# Substitutions in an antibody Fv directed at a cyanobacterial restriction endonuclease domain-containing protein

The target is a restriction endonuclease domain-containing protein from unclassified Cyanobacteriota, and the sequence used may represent one domain of it. The site comprises a helical stretch near the C-terminus, the adjoining strands and the acidic tail that follows.

Target sequence: MIPENLLNQAARWGFRYEVDKCGMTSIYSNNPDDRWKLELVSDRWILKINEIPQINFVSTEALQFLERQWLQNKTNNSGETDTE

Starting Fv: VH: EVQLVQSGAEVKKPGESLKISCKGSGYNFTSQWTGWVRQMPGKGLEWMGIILPDDSDTRYSPSFQGQVTISADKSISTAYLQWSSLKASDTAMYYCARLRFPYGRFDFWGQGTLVTVSS VL: DIQMTQSPSSLSASVGDRVTITCRASQSIINELNWYQQKPGKAPKLLIYAASSLQSGVPSRFSGSGSGTDFTLTISSLQPEDFATYYCQQGLFLPLTFGQGTKVEVK

In silico complex, binder last:
Amino acid sequence: MIPENLLNQAARWGFRYEVDKCGMTSIYSNNPDDRWKLELVSDRWILKINEIPQINFVSTEALQFLERQWLQNKTNNSGETDTE
Amino acid sequence: EVQLVQSGAEVKKPGESLKISCKGSGYNFTSQWTGWVRQMPGKGLEWMGIILPDDSDTRYSPSFQGQVTISADKSISTAYLQWSSLKASDTAMYYCARLRFPYGRFDFWGQGTLVTVSS
Amino acid sequence: DIQMTQSPSSLSASVGDRVTITCRASQSIINELNWYQQKPGKAPKLLIYAASSLQSGVPSRFSGSGSGTDFTLTISSLQPEDFATYYCQQGLFLPLTFGQGTKVEVK
Repeated sequence: MIPENLLNQAARWGFRYEVDKCGMTSIYSNNPDDRWKLELVSDRWILKINEIPQINFVSTEALQFLERQWLQNKTNNSGETDTE
Repeated sequence: EVQLVQSGAEVKKPGESLKISCKGSGYNFTSQWTGWVRQMPGKGLEWMGIILPDDSDTRYSPSFQGQVTISADKSISTAYLQWSSLKASDTAMYYCARLRFPYGRFDFWGQGTLVTVSS
Repeated sequence: DIQMTQSPSSLSASVGDRVTITCRASQSIINELNWYQQKPGKAPKLLIYAASSLQSGVPSRFSGSGSGTDFTLTISSLQPEDFATYYCQQGLFLPLTFGQGTKVEVK
């Protein structure tokens, strides 16, 4: 998968990405409470939480992770009580 | 209290249409994901899909994409699961459940709707 | 898709036994593993979420552990009401997927 297609989809979901001077690509949550990022290393996306590597994703898995985060963000009023 | 109440059992013939319902109460139904889960007789649980009633955003399991329609009517806090043409293999128990984030967990479940499709 | 494999598929136990059920994910799901109990003719009930967090109203004899790909549900002292089928489920990826279930039967 071409990294550009993944980055375009991430941007459509509202995630930010950066490409540094060395060509290193990172994707960040747009939710300030999230502590994850995805870093592209060679042909793998490394999921890090608080800078600790968790999972090495192929591009399709990285898209699936991002989709799940986007779904979570749409309901991020979970602090609302369940009683009324 | 949080409750999901499903429509009653259905006995149908192959080729007939069906729409079953799930009414949520005791929480903000429109802002929470509602999921549908199938359980075939004597089998395990299968995720079918989820809907966010607020904007009708719907996601299907690949196994059910094109086989069913998930919809919601937020004015009456009700989600629906619908078939245009039932098959005998659709005979199963169908649950609705509230999907919570983080952790993608189903914290409250409807009582189930038994659908029987036989000629 | 993430395959969730439970072991054993069934077991026989007596009241008071310590029961252990395992769940393996086909790839890491970090800690996004949930456990459900289902009694015959009833809807599933959430027991454990986030691998080890006990859902409100669930007895403390239930506990969960694990991370990554290997997870365990433990019932420290089996009670008569605990004879049921137990399911694990991952919540990190769509499609959401369940294990095939573990039936805990009276010995």

Residues are numbered sequentially along each chain, without an antibody numbering scheme. All structures and binding changes are computational predictions, unconfirmed by measurement. Each design is built on and compared with the baseline, the best design up to that point.

## Heavy-chain Asp57Glu

The Asp57Glu substitution is predicted to enhance affinity for the target. In CDR-H2, the aspartate packs against target Lys74 and forms a salt bridge with it. Glutamate, one methylene longer, lies against both Lys74 and Trp70 of the target, although the salt bridge is not evident in this model. Heavy-chain Arg59 leaves target Trp70, while heavy-chain Asn28 gains packing and a hydrogen bond with target Glu80. The added reach may account for the improvement, and Glu57 enters the baseline.

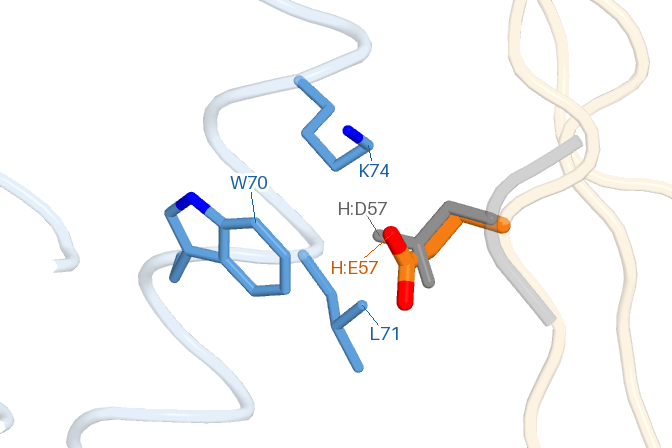
Heavy-chain Asp57Glu beside target Trp70, Leu71 and Lys74, with the old side chain in gray, the new one in orange and target residues in blue. In every panel, a dashed line is a polar contact in that particular model; a bond that most other predictions lack is treated as absent in the text.

## Heavy-chain Tyr103Arg

For this binder, Tyr103Arg is expected to hinder binding severely. The CDR-H3 tyrosine only grazes target Arg68, and the variant cannot be placed on the target reliably. Repulsion between the two arginines or a disturbed loop is plausible, but no contacts are available to test either idea. Tyr103 stays.

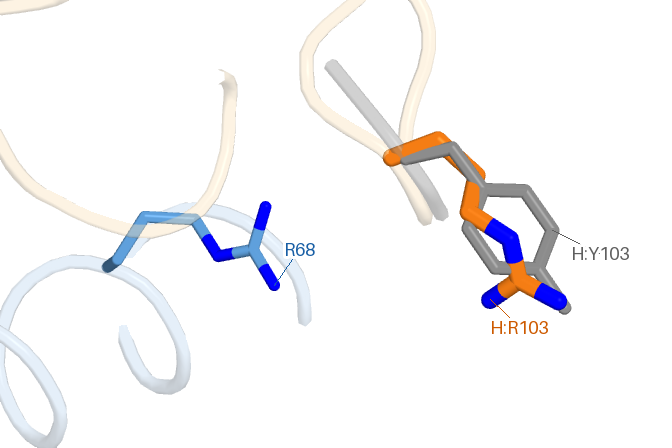
Heavy-chain Tyr103Arg with target Arg68.

## Light-chain Leu92Phe

Introducing Leu92Phe increases the binder's predicted affinity. In CDR-L3, leucine packs against target Phe65, whereas phenylalanine also reaches target Ile55 and Phe57. The larger ring seems to cover the hydrophobic patch between strand and helix more fully. Nearby, light-chain Phe93 gains contact with target Glu61, and the backbone of light-chain Leu94 hydrogen-bonds to target Gln64. Phe92 is carried forward.

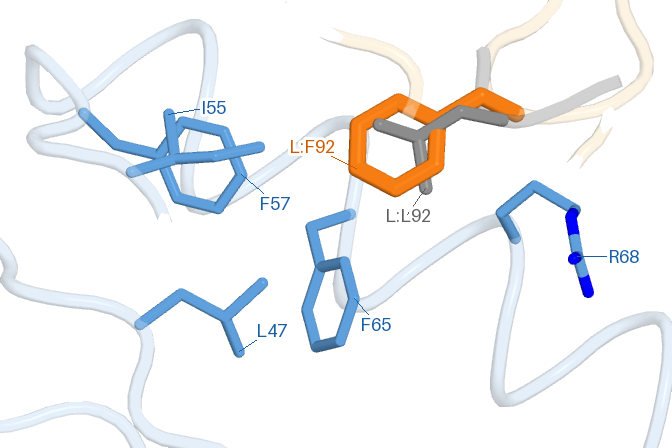
Light-chain Leu92Phe among target Leu47, Ile55, Phe57, Phe65 and Arg68.

## Heavy-chain Trp33Lys

Once Trp33Lys is introduced, the modelled interaction weakens greatly. The CDR-H1 tryptophan rests on target Leu71 and Lys74 and hydrogen-bonds to Thr75 and the Leu71 backbone. The variant adopts a different pose, with the lysine meeting target Ile55, Asn56 and Glu61 instead. A flexible, charged chain apparently cannot replace the broad indole that seats the heavy chain on the helix. Trp33 is retained.

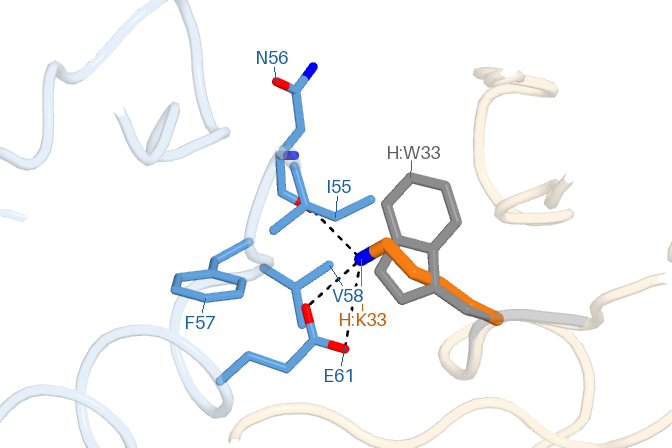
Heavy-chain Trp33Lys near target Ile55, Asn56 and Glu61, with the old binder superimposed on the new pose.

## Heavy-chain Arg59Ser

The Arg59Ser variant's computed binding is judged far worse than the baseline's. This CDR-H2 arginine forms a salt bridge with target Glu67 and packs against both that residue and Leu71. Serine, short and uncharged, scarcely reaches either. New light-chain contacts with target Glu61, Glu67 and Arg68 evidently do not compensate, and the substitution is dropped.

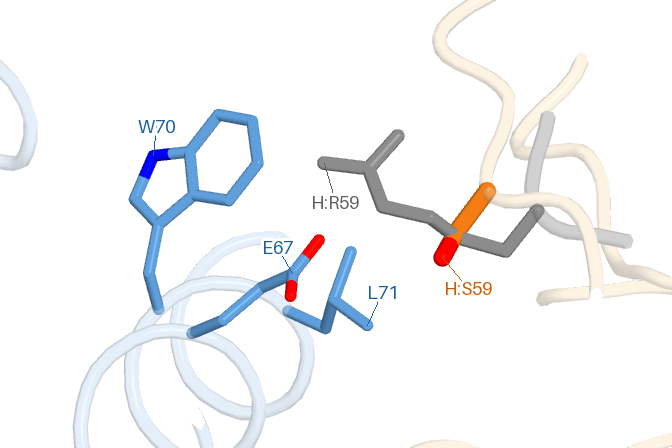
Heavy-chain Arg59Ser facing target Glu67, Trp70 and Leu71.

## Heavy-chain Arg59Tyr

Against the baseline, the Arg59Tyr variant's predicted hold on the target is much looser. Tyrosine offers bulk but cannot reproduce the salt bridge to target Glu67, and no dependable pose emerges. Taken with the serine result, this suggests that the position needs positive charge on a long, flexible chain. Arg59 remains.

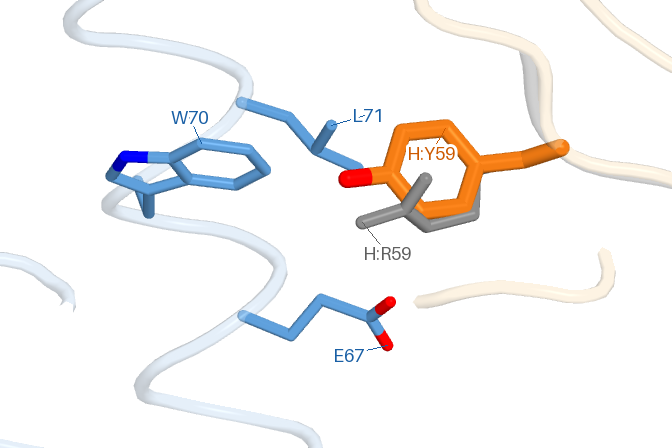
Heavy-chain Arg59Tyr superimposed on the earlier design's pose, with target Glu67, Trp70 and Leu71.

## Heavy-chain Arg105Leu

The Arg105Leu substitution is predicted to be neutral with respect to affinity. Neither side chain makes lasting contact with the target from this CDR-H3 position. Elsewhere, heavy-chain Trp33 trades its hydrogen bond to target Thr75 for packing, and the backbone of heavy-chain Pro102 bonds to target Arg68. The baseline is unchanged.

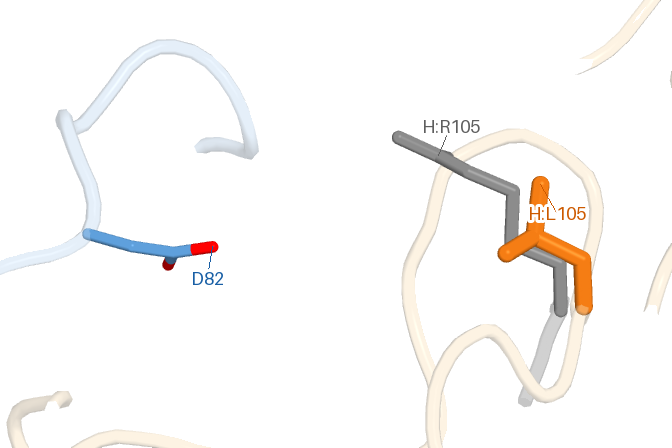
Heavy-chain Arg105Leu with target Asp82.

## Heavy-chain Arg105Tyr

Arg105Tyr is expected to be binding-neutral for this binder. Like the arginine, tyrosine has no steady partner on the target, and heavy-chain Trp33 makes the same exchange at target Thr75. Charged, aliphatic and aromatic residues thus appear about equally acceptable here, and Arg105 is kept.

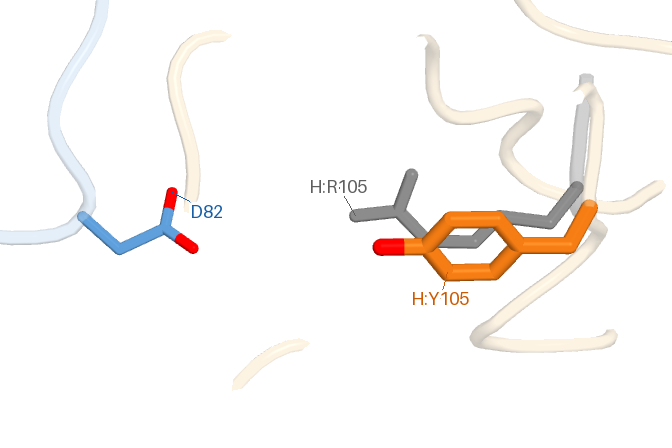
Heavy-chain Arg105Tyr with target Asp82.

## Light-chain Ile30Phe

Introducing Ile30Phe decreases the computed affinity. In CDR-L1, isoleucine packs against target Gln54 and Ile55. Phenylalanine keeps Gln54 but exchanges Ile55 for target Ile49, and heavy-chain Arg59 loses its packing on target Glu67. The compact, branched side chain may fit the strand at Ile55 better than a ring does. Ile30 stays.

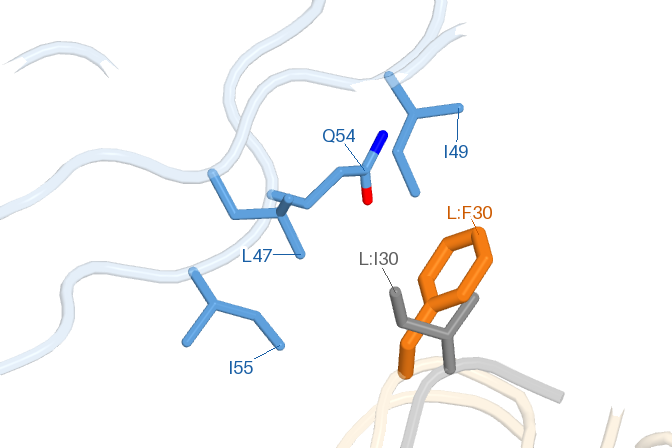
Light-chain Ile30Phe beside target Leu47, Ile49, Gln54 and Ile55.

## Heavy-chain Phe101Ile

With Phe101Ile in place, the predicted interaction weakens sharply. The CDR-H3 phenylalanine lies against target Arg68 and Gln72. Isoleucine packs against target Leu71 and Gln72 and meets Arg68 through a backbone hydrogen bond instead. Heavy-chain Trp33 and Arg59 also lose, respectively, a hydrogen bond and packing with target Leu71. The flat ring probably both suits the arginine and supports the neighbouring contacts, and it is retained.

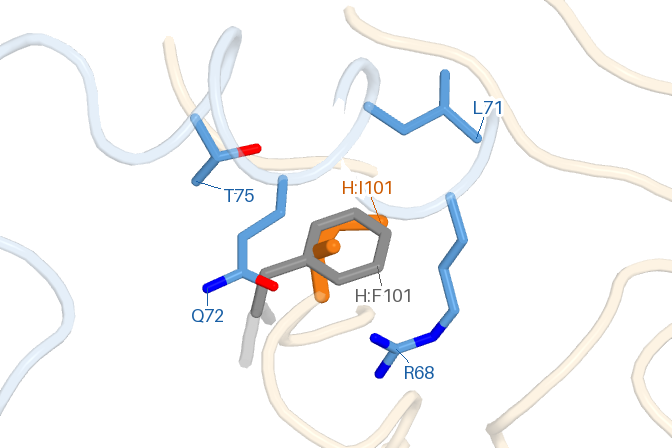
Heavy-chain Phe101Ile against target Arg68, Leu71, Gln72 and Thr75.

## Heavy-chain Gln32Tyr

The Gln32Tyr variant's modelled binding is judged about equivalent to the baseline's. The CDR-H1 glutamine only brushes target Thr75 and Glu80. Tyrosine hydrogen-bonds to Glu80, but heavy-chain Trp33 loses its bond to target Thr75. The changes may offset each other, and the substitution is not adopted.

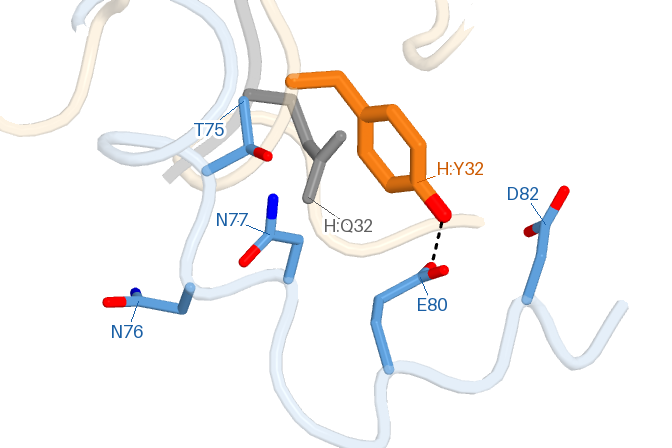
Heavy-chain Gln32Tyr near target Thr75, Asn77, Glu80 and Asp82.

## Light-chain Gly91Ala

The Gly91Ala variant's predicted hold is neither firmer nor looser than the baseline's. This CDR-L3 position hydrogen-bonds to target Arg68 through its backbone, which alanine does equally. Heavy-chain Phe101 loses its packing on target Arg68 at no evident cost, so that contact alone is unlikely to explain the Phe101Ile result. Gly91 is kept.

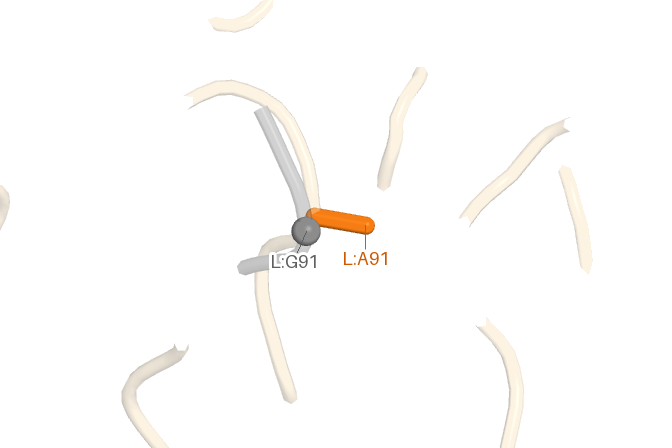
Light-chain Gly91Ala, with no target residue close enough to be drawn.

## Light-chain Leu54Arg

The Leu54Arg substitution has no appreciable effect on computed affinity. Neither residue engages the target steadily from CDR-L2, so the added positive charge finds no lasting partner in the acidic tail. The baseline stands.

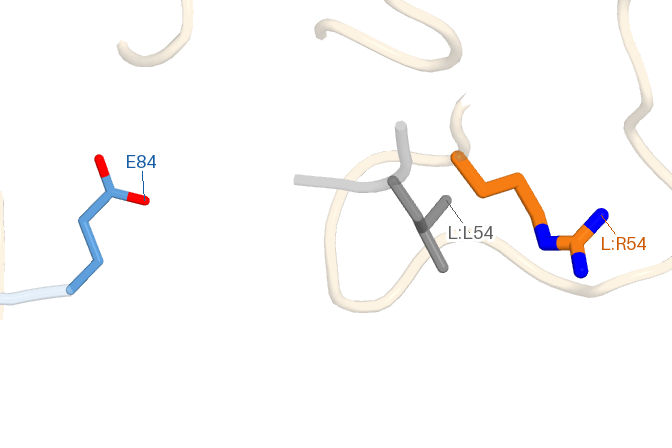
Light-chain Leu54Arg with target Glu84.

## Light-chain Phe93Ser

For this binder, Phe93Ser is predicted to hinder binding. The CDR-L3 phenylalanine spans target Phe57, Glu61, Gln64 and Phe65, of which serine reaches only Gln64. The backbone hydrogen bond from light-chain Leu94 to target Gln64 also disappears. Uncovering the aromatic patch is the likely cost, and Phe93 remains.

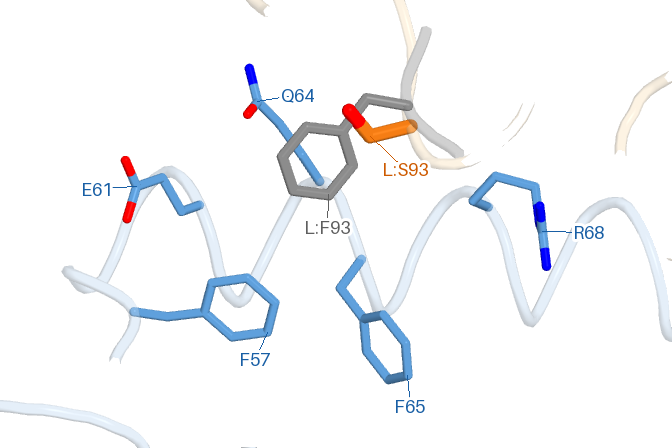
Light-chain Phe93Ser among target Phe57, Glu61, Gln64, Phe65 and Arg68.

## Light-chain Tyr49Phe

Introducing Tyr49Phe leaves the expected affinity essentially unchanged. This framework position has no stable target contact with or without its hydroxyl. Heavy-chain Arg59 loses its packing on target Glu67, apparently without penalty. Tyr49 is kept.

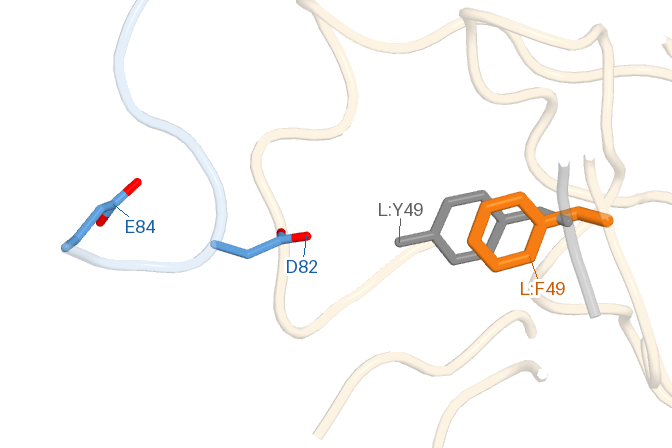
Light-chain Tyr49Phe with target Asp82 and Glu84.

## Heavy-chain Ser31Asp

Once Ser31Asp is introduced, the modelled interaction persists largely unaltered. Both residues make only glancing contact with target Thr75 from CDR-H1, so the new charge probably has little to act on. Heavy-chain Trp33 gains packing on target Thr75, but the baseline is not replaced.

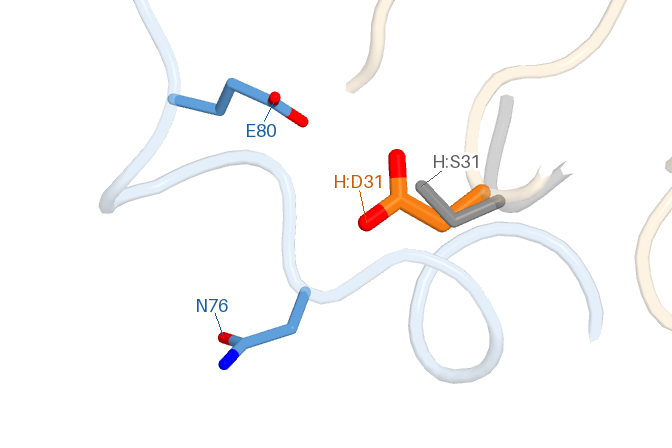
Heavy-chain Ser31Asp near target Asn76 and Glu80.

## Light-chain Leu94Val

The Leu94Val variant's predicted binding is judged better than the baseline's. In CDR-L3, leucine packs against target Leu71 and hydrogen-bonds through its backbone to Gln64. Valine keeps Leu71, bonds backbone to backbone with Gln64, and adds packing on target Glu67 and Arg68. The shorter, beta-branched residue may let the loop settle closer to the helix.

Heavy-chain Ile50 now meets target Leu71, and heavy-chain Asn28 and Ser31 pack on target Glu80. Heavy-chain Arg59 gives up packing on target Glu67 and Leu71, and light-chain Ile30 leaves target Gln54. Val94 is carried forward.

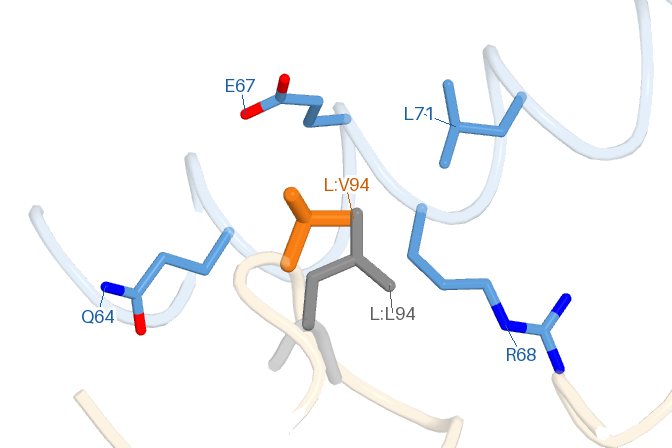
Light-chain Leu94Val against target Gln64, Glu67, Arg68 and Leu71.

## The resulting design

The best design combines heavy-chain Asp57Glu with light-chain Leu92Phe and Leu94Val. It is predicted to bind far better than the starting Fv, and its interface is modelled with confidence.

Final Fv: VH: EVQLVQSGAEVKKPGESLKISCKGSGYNFTSQWTGWVRQMPGKGLEWMGIILPDDSETRYSPSFQGQVTISADKSISTAYLQWSSLKASDTAMYYCARLRFPYGRFDFWGQGTLVTVSS VL: DIQMTQSPSSLSASVGDRVTITCRASQSIINELNWYQQKPGKAPKLLIYAASSLQSGVPSRFSGSGSGTDFTLTISSLQPEDFATYYCQQGFFVPLTFGQGTKVEVK

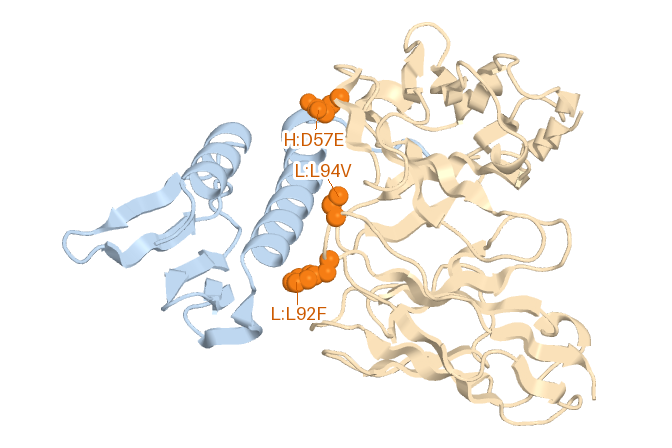
The final complex, with the target in pale blue, the binder in pale orange and the side chains that differ from the start as orange spheres.

## What the target asks of a binder

The predictions favor aromatic residues at light-chain 92 and 93, covering the target patch of Ile55, Phe57 and Phe65. Beside them, compact branched residues are preferred: light-chain Ile30 against target Ile55, and light-chain Val94 against the helix. Heavy-chain Trp33 and Phe101 supply the rings that pack around target Leu71.

Complementary charges border this core. Heavy-chain Arg59 pairs with target Glu67, and heavy-chain Glu57 reaches target Trp70 while forming, in the final model, a salt bridge with Lys74. Further salt bridges, untested by substitution, join heavy-chain Asp55 to target Lys74, light-chain Glu32 to target Arg68, and heavy-chain Arg98 and Arg100 to the acidic tail.

The predictions argue against removing the central rings, replacing heavy-chain Arg59 with an uncharged residue, putting arginine at heavy-chain 103, or placing a ring at light-chain 30. The substitutions tried at heavy-chain 31, 32 and 105 and light-chain 49, 54 and 91 make little difference. The modelled gains come from modest adjustments of size and shape at positions that already touch the target.